# Mutating a minibinder against a DUF4123 domain-containing protein

Our target was a DUF4123 domain-containing protein from Rhodospirillales.

Here is its sequence: MPAPPTTVGEARLALVLFSGEADMKWLRILKPGFRHCFTAIESGPRWIIYNPLSHQTEIIVIEPDDFFRLVDGYKKQGLRMVSWVTKSAPLNPAPWAPYTCVEAIKRVLGIHAYRVATPWNLYNFLKKYND

And here is the starting minibinder: QISIRNFFKLLFFFSQIDEDGNYTASSSGLKRLLRIAKRNGLTASEEEGEEILEEQIEMLREQGLSERQIEDAKKYMEKMIDFLMDQ

Co-folded model of the target and the binder:
Amino acid sequence: MPAPPTTVGEARLALVLFSGEADMKWLRILKPGFRHCFTAIESGPRWIIYNPLSHQTEIIVIEPDDFFRLVDGYKKQGLRMVSWVTKSAPLNPAPWAPYTCVEAIKRVLGIHAYRVATPWNLYNFLKKYND
Amino acid sequence: QISIRNFFKLLFFFSQIDEDGNYTASSSGLKRLLRIAKRNGLTASEEEGEEILEEQIEMLREQGLSERQIEDAKKYMEKMIDFLMDQ
């Protein structure tokens, strides 16, 4: 068995998912289909679903054989998806702001773009700056 | 442990098709995939590589990729198969 990983800060594959479901009424002003975001982060052969909901955060470990079945399920539900490779965490702390799903996902992805505040902004940012 | 088939599914899932329809691979994503393959001791024989190549090309056709896109993907897969055979 390999030693515990020393991979803190190591770049990882990510799949960022966008949903039209909203936990709060005021989120209905957001672009349809882009009212919530969450991510699947690669961790060796496994995947971790990180889903910051308004009342709880889901963290679910997915075995590699199950990942594409899960992705196909999300596609059938109409969720939009963007791939990403995580970046090093920003050096500066994030400014004070309400902690939304977008703020949570930006921190997971290593994105320090302060003007990215909504899931639609995040979707467009990821599409534009994907390498 | 990741299988060779799942490795190629990841390879294509995290590769991009640009606005012109050209098949492109992210350099940082490719680096990560190669590291995953190395850490998991993923290897292939020549026979396994040919079998996987054929299977993946057929899956890409079923997804509706053009023959140009499939040709680009084939070259990309051949390089990855060579990497796995040398590992």

Every structure and every change in binding you'll meet here was computed, not measured.

## Round 1: L10R and Q16M

Let's begin with two binder mutations, L10R and Q16M. Leu10, in the first helix, lay against the target's Trp47, Phe67 and Phe68, while Gln16, on the following strand, grazed target Asn130.

The modelled interaction got much weaker, and the binder could no longer be placed reliably. Putting a charge among aromatic rings was probably costly, though we can't separate the two mutations.

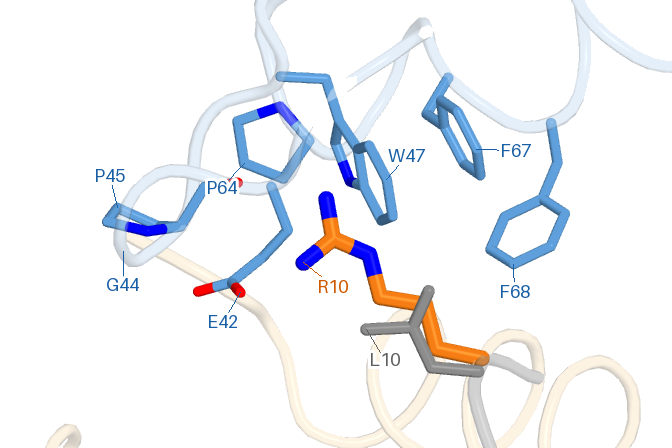
L10R overlaid on the earlier pose near target Trp47, Phe67 and Phe68, with the old side chain gray, the new one orange and target residues blue. In every panel, a dashed line is a polar contact in that particular model; some don't hold up in repeat predictions, and the text doesn't count them.

## Round 2: I36V

Back on the starting design, I36V shortened a side chain in the binder's second helix that rested on target Glu42.

It came out behind in the prediction. There was no trustworthy pose to inspect, so I can only suggest that isoleucine's extra carbon helped it reach the target.

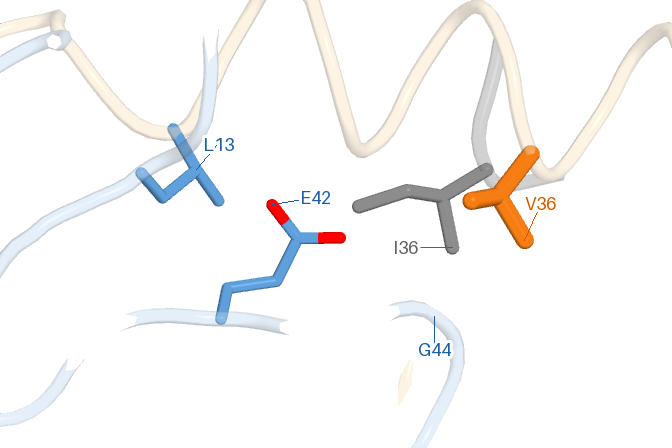
I36V overlaid on the earlier pose, near target Leu13, Glu42 and Gly44.

## Round 3: L10I and F14L

Next, L10I and F14L, both in the binder's first helix. Leu10 sat on the aromatic patch we just met, and Phe14 touched target Leu13, Ala14, Trp47 and Ser83.

The pair was predicted to be very harmful, and left the binding pose uncertain. Notice that both replacements were still hydrophobic. Shape presumably mattered at one or both positions: isoleucine branches nearer the backbone than leucine, and leucine lacks phenylalanine's broad ring.

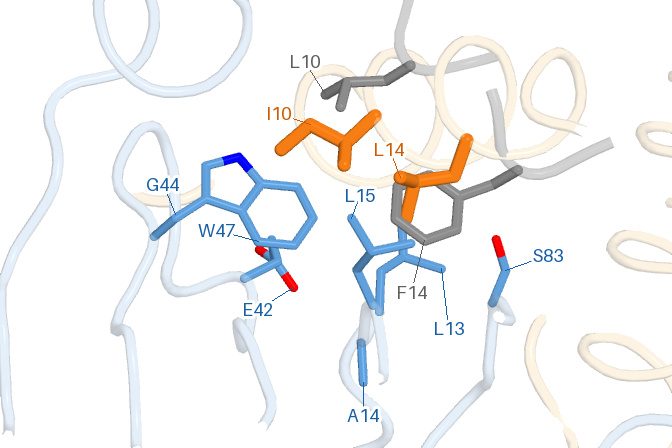
F14L and L10I, with target residues including Leu13, Ala14, Trp47 and Ser83.

## Round 4: F13V

F13V replaced another ring in the binder's first helix, one that contacted target Leu15, Phe68 and Val71.

The modelled interaction got stronger, and this became the best design so far. Valine kept Leu15 and Phe68 but let go of Val71. Elsewhere, binder Asn6 met target Phe68, and binder Ser27 formed a backbone hydrogen bond with target Asp131. Binder Ser26 lost its own bond to Asp131, and binder Arg32 parted from target Arg12. Perhaps the smaller side chain let the binder settle more comfortably.

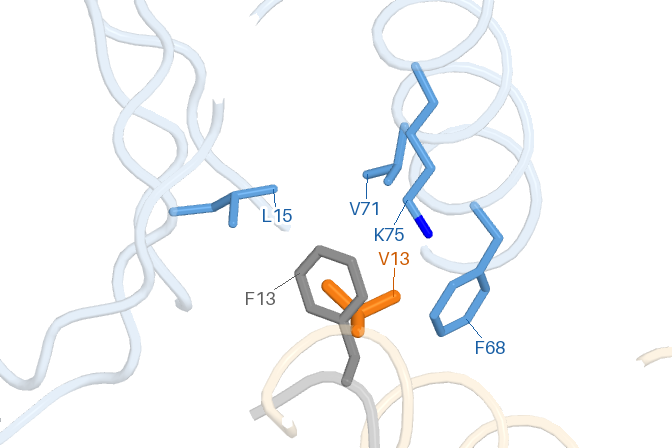
F13V beside target Leu15, Phe68, Val71 and Lys75.

## Round 5: M59Y

Now to the binder's third helix, where M59Y changed a methionine that had no lasting contact with the target.

This was predicted to be helpful, and it was kept alongside F13V. The tyrosine only brushed target Asp72, while binder Leu10 picked up contact with target Phe67. Those small changes don't really explain the gain.

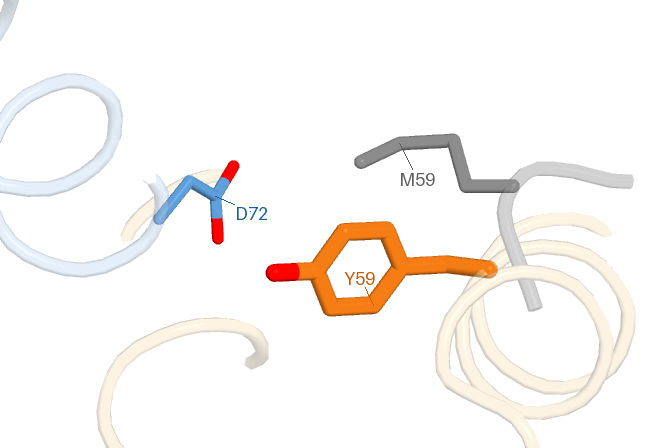
M59Y near target Asp72.

## Round 6: S27T

S27T added a methyl group in the binder's second helix, where Ser27 made that backbone hydrogen bond with target Asp131.

The prediction came out about level, so the mutation wasn't kept. Threonine made the same bond, presumably because a link between backbones asks little of the side chain.

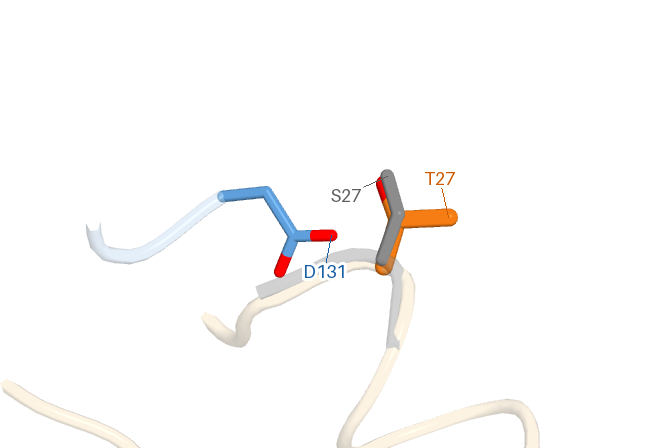
S27T beside target Asp131.

## Round 7: F14Y and I17H

Then came F14Y with I17H. Binder Phe14 nestled among target Leu13, Ala14, Leu15, Trp47 and Ser83, and Ile17, on the binder's strand, skimmed target Lys127.

The variant fell far behind the best design so far in the prediction. It adopted a different pose, with Tyr14 hydrogen bonding to the backbone and side chain of target Ser83, and His17 making no regular contact. A hydroxyl is costly to bury without a partner, so tyrosine may have suited the greasy site poorly, although His17 could have contributed.

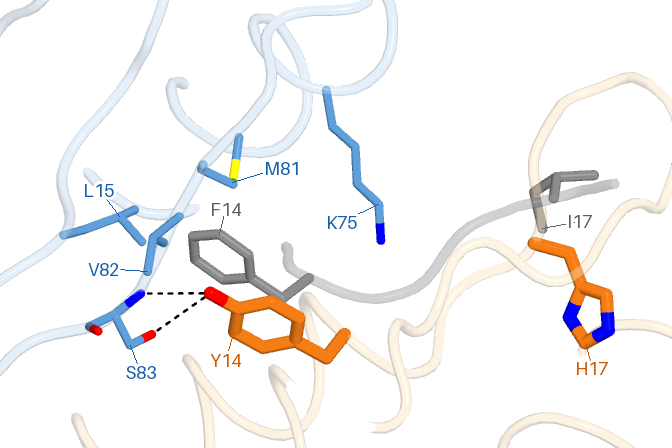
F14Y and I17H, with the old binder overlaid on the new pose near target Leu15, Val82 and Ser83.

## Round 8: S26Y

S26Y put a large ring into the loop before the binder's second helix, where Ser26 leaned on target Asp131.

This was expected to hurt badly. The binder shifted, Tyr26 found no stable partner, and binder Arg32 lost its packing against target Ala11. The ring was apparently hard to accommodate in this version of the interface.

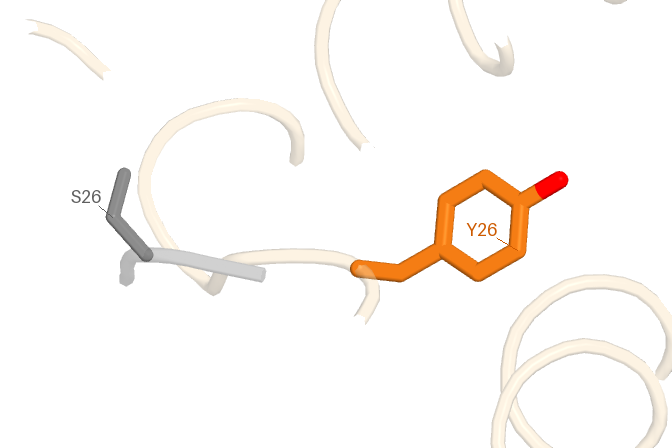
S26Y, with the old binder overlaid on the new pose and no target residue near enough to draw.

## Round 9: Q16N and S26A

Q16N and S26A both trimmed binder side chains. Gln16 had lightly touched target Lys127 and Asn130, and Ser26 had rested on target Asp131.

The modelled interaction got far weaker. The pose shifted, and neither new residue held on to the target. Binder Leu10 lost target Phe67, binder Ser28 lost its backbone bond to Asp131, and binder Arg32 lost packing with target Ala11. Small polar residues at the edge may have helped position the binder, but either mutation could be responsible.

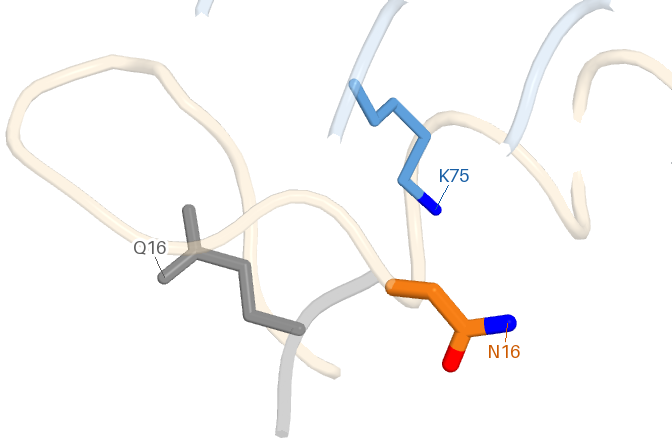
Q16N near target Lys75, with the old binder overlaid on the new pose.

## Round 10: R32F

Consider R32F, in the binder's second helix. Arg32 formed salt bridges with target Glu10 and Glu42, hydrogen bonded to the backbone of target Ala11, and lay along target Leu13.

The mutation was predicted to be very harmful. Phenylalanine contacted target Arg12, Leu13 and Glu42, but made none of those polar bonds. Binder Val13 also lost target Phe68, and binder Ser26 and Ser27 lost contacts with target Asp131. A rigid, nonpolar ring seemed a poor substitute for a flexible, positive side chain beside acidic residues.

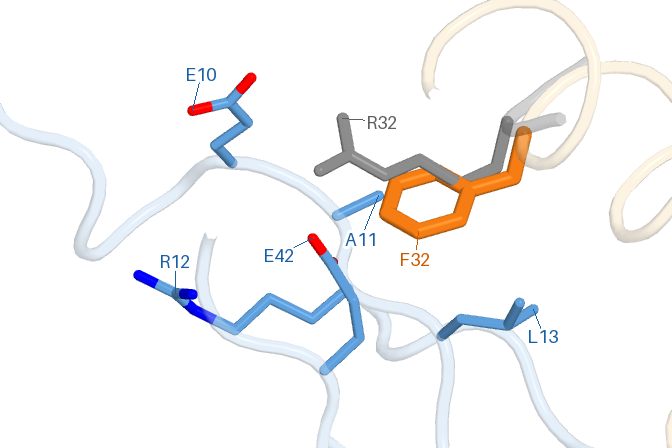
R32F among target Glu10, Ala11, Arg12, Leu13 and Glu42.

## Round 11: V13F and R32Q

V13F restored the binder's original ring where valine touched target Leu15 and Phe68, while R32Q removed the charge that paired with target Glu10 and Glu42.

Together they came out behind in the prediction. Phe13 regained target Val71 and made a backbone hydrogen bond to target Ser83. Gln32 touched target Leu13 and Val85, without salt bridges. Binder Leu10 and Phe14 lost target Phe67 and Trp47, respectively. Undoing an earlier gain and losing the charge could both have mattered.

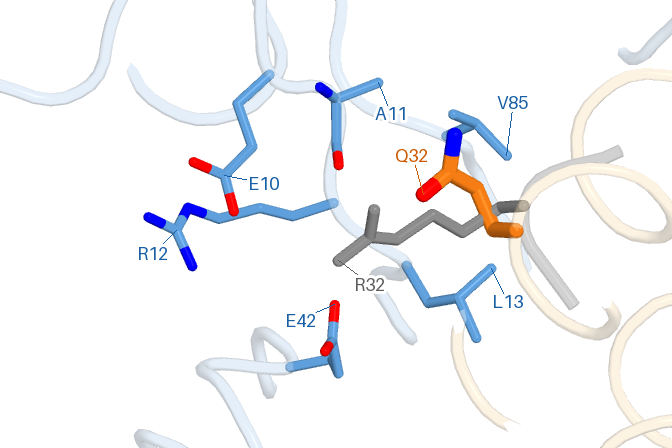
R32Q with target residues including Glu10, Leu13, Glu42 and Val85.

## Round 12: G29I and Q63N

This round combined G29I and Q63N. Gly29, in the binder's second helix, hardly reached target Leu13 and Val85. Gln63, in the third, had only glancing contact with target Asp72 and Lys75.

The pair came out ahead in the prediction, and both joined the best design so far. Ile29 settled against target Ser83 and Val85, while Asn63 had no persistent partner. Binder Val13 reached target Val71, and binder Phe14 gained target Phe67 and a backbone bond to Ser83, although binder Ser28 lost its backbone bond to target Asp131.

It's tempting to think isoleucine filled a gap, and replacing glycine can also steady a helix. But neither mutation was tried alone.

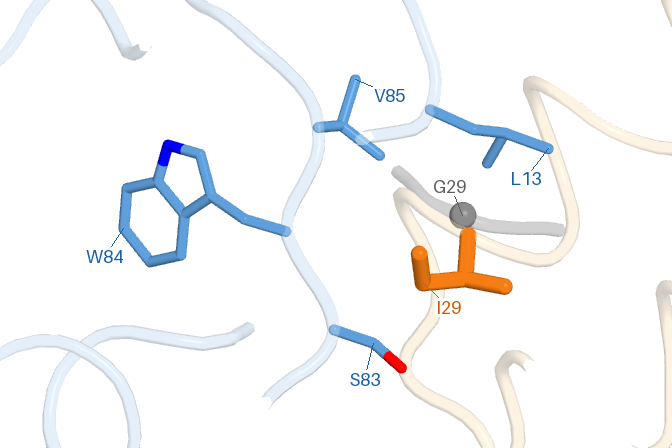
G29I facing target Leu13, Ser83, Trp84 and Val85.

## Round 13: K9L and F14Y

K9L and F14Y took us back to the binder's first helix. Lys9 lay against target Phe68, and Phe14 occupied its hydrophobic site, now including target Phe67.

The modelled interaction got weaker. In a different pose, Leu9 touched Phe67, and Tyr14 again hydrogen bonded to target Ser83, abandoning most of the old packing. Seeing this with two different partner mutations casts suspicion on the hydroxyl, without isolating it.

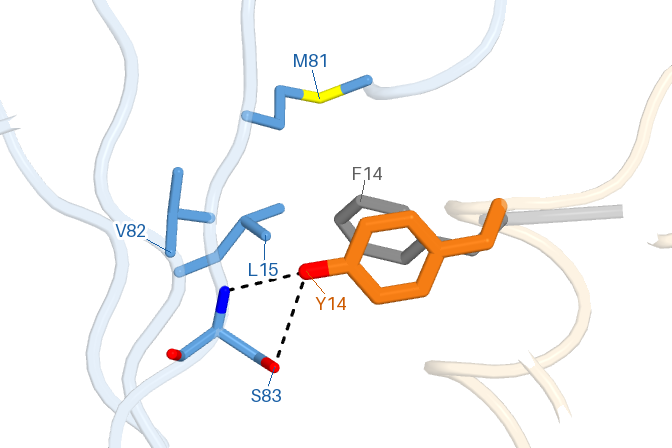
F14Y, with the old binder overlaid on the new pose near target Leu15, Met81, Val82 and Ser83.

## Round 14: S26Y

S26Y came up again, now on the design carrying G29I and Q63N. Here binder Ser26 touched target Asn130 and Asp131, and hydrogen bonded to Asn130.

This time it was predicted to be harmless, though it wasn't kept. Tyrosine lost the hydrogen bond but stayed against both residues, and binder Ile29 gained target Leu13. Compare that with round 8: perhaps the added packing elsewhere now held the binder in place.

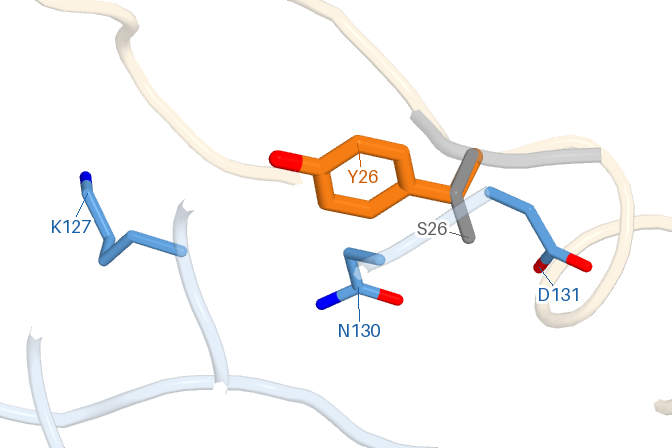
S26Y beside target Lys127, Asn130 and Asp131.

## Round 15: K9N and R32E

K9N changed the binder lysine lying on target Phe68, and R32E reversed the charge facing target Glu10 and Glu42.

The combination was expected to hurt. Asn9 still touched Phe68. Glu32 kept packing with target Ala11 and Leu13, but lost the salt bridges and sat near the equally negative Glu42. Binder Ile36 lost Glu42, and binder Phe14 lost target Phe67. Repulsion is a plausible cause, though K9N may have contributed. The setback was smaller than with R32F, so charge alone probably didn't explain that earlier loss.

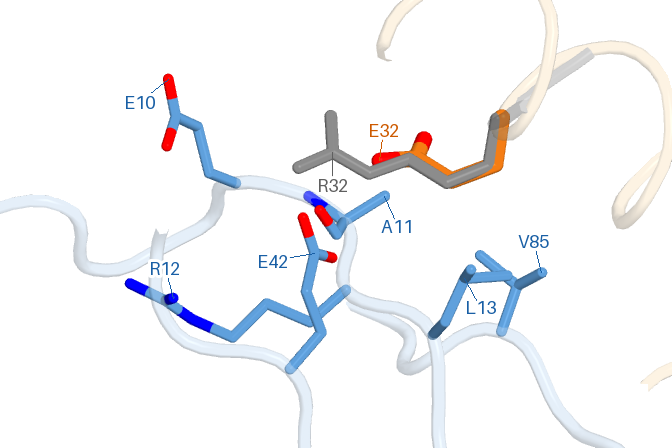
R32E with target residues including Glu10, Ala11, Leu13 and Glu42.

## Round 16: S27K

S27K introduced a long, positive side chain where binder Ser27 now only grazed target Asp131.

The modelled interaction stayed much the same, and serine remained. Lysine bonded to Asp131 backbone to backbone, as threonine had, again suggesting that the side chain mattered little.

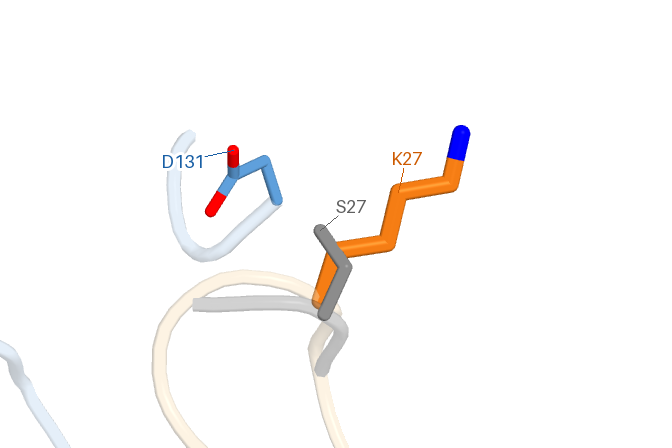
S27K next to target Asp131.

## Round 17: N6D

N6D placed an acid in the binder's first helix, where Asn6 hydrogen bonded to target Asp65 and touched target Phe68.

It was predicted to be harmless, and wasn't carried forward. Aspartate kept Phe68, but lost the bond and brought a negative charge close to Asp65. You might have expected a penalty, and the contacts don't explain its absence.

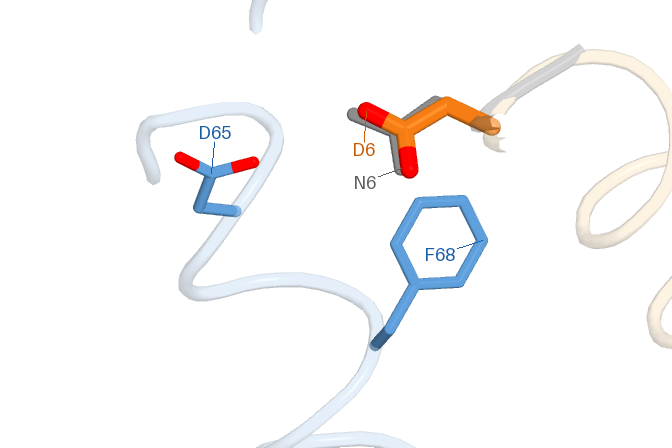
N6D beside target Asp65 and Phe68.

## Round 18: K9Q and S15L

K9Q came paired with S15L. Binder Lys9 rested on target Phe68, and Ser15, in the loop after the binder's first helix, just reached target Ser83.

The variant came out behind in the prediction. Gln9 retained Phe68, Leu15 had no consistent contact, and binder Phe14 lost target Phe67. A bulkier neighbour may have unsettled Phe14, or lysine itself may have mattered.

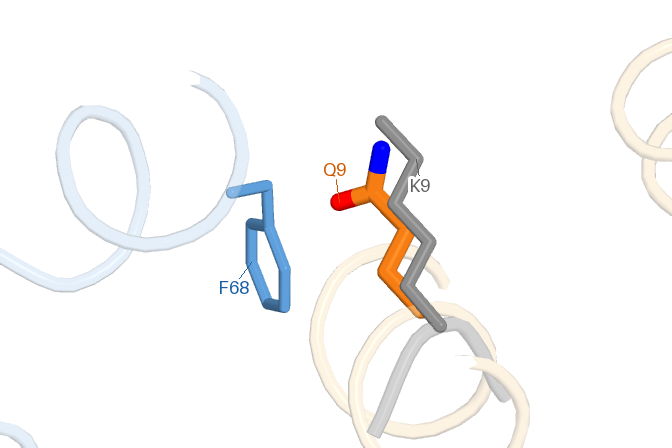
K9Q against target Phe68.

## Round 19: Q1M

Q1M changed the binder's first residue, in a loop that brushed target Pro45.

Predicted binding hardly moved, and glutamine stayed. Methionine touched Pro45 just as lightly, so this position probably contributed little.

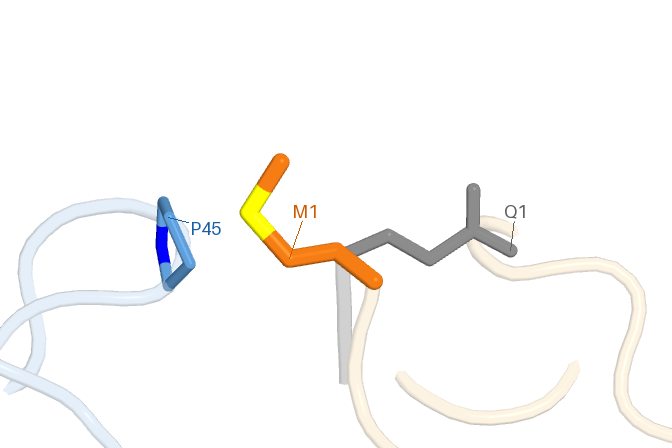
Q1M near target Pro45.

## The design with F13V, G29I, M59Y and Q63N

The best design overall emerged in round 12, carrying F13V, G29I, M59Y and Q63N. It came out far ahead of the starting design in the prediction, with a confidently modelled interface.

Here is its sequence: QISIRNFFKLLFVFSQIDEDGNYTASSSILKRLLRIAKRNGLTASEEEGEEILEEQIEYLRENGLSERQIEDAKKYMEKMIDFLMDQ

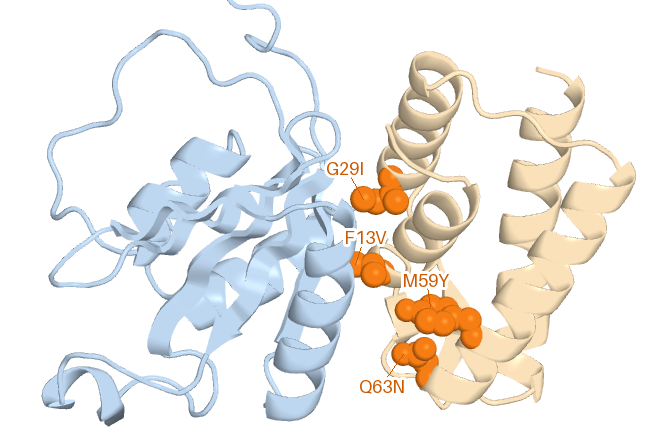
The whole final complex, with the target pale blue, the binder pale orange and side chains that differ from the start as orange spheres.

So what did this target want? The predictions favored a well-fitted hydrophobic face on the binder's first helix: Leu10 against target Trp47, Phe67 and Phe68, a compact Val13 beside target Leu15 and Val71, and Phe14 among target Leu13, Ala14, Trp47 and Ser83. Binder Lys9 flanked that face, and every variant replacing it fell behind, though always with a second mutation.

On the binder's second helix, they favored a long, positive Arg32 facing target Glu10 and Glu42, with binder Arg39 also pairing with Glu10. Isoleucine beat valine at position 36. Ile29 covered target Ser83 and Val85, sharing its predicted gain with Q63N. Nearby, the binder's small, polar Ser26 and Ser28 hydrogen bonded to target Asn130 and Asp131, respectively. Tyrosine was favored at binder position 59 for unclear reasons, while positions 1, 6 and 27 tolerated what was tried.

The predictions argued against variants that replaced binder Arg32, put charge at position 10, or reshaped Leu10 and Phe14, even conservatively, though most of that evidence came from paired mutations. And they called for caution with bulk at binder position 26, where the same tyrosine was predicted to be very harmful in one design and harmless in another.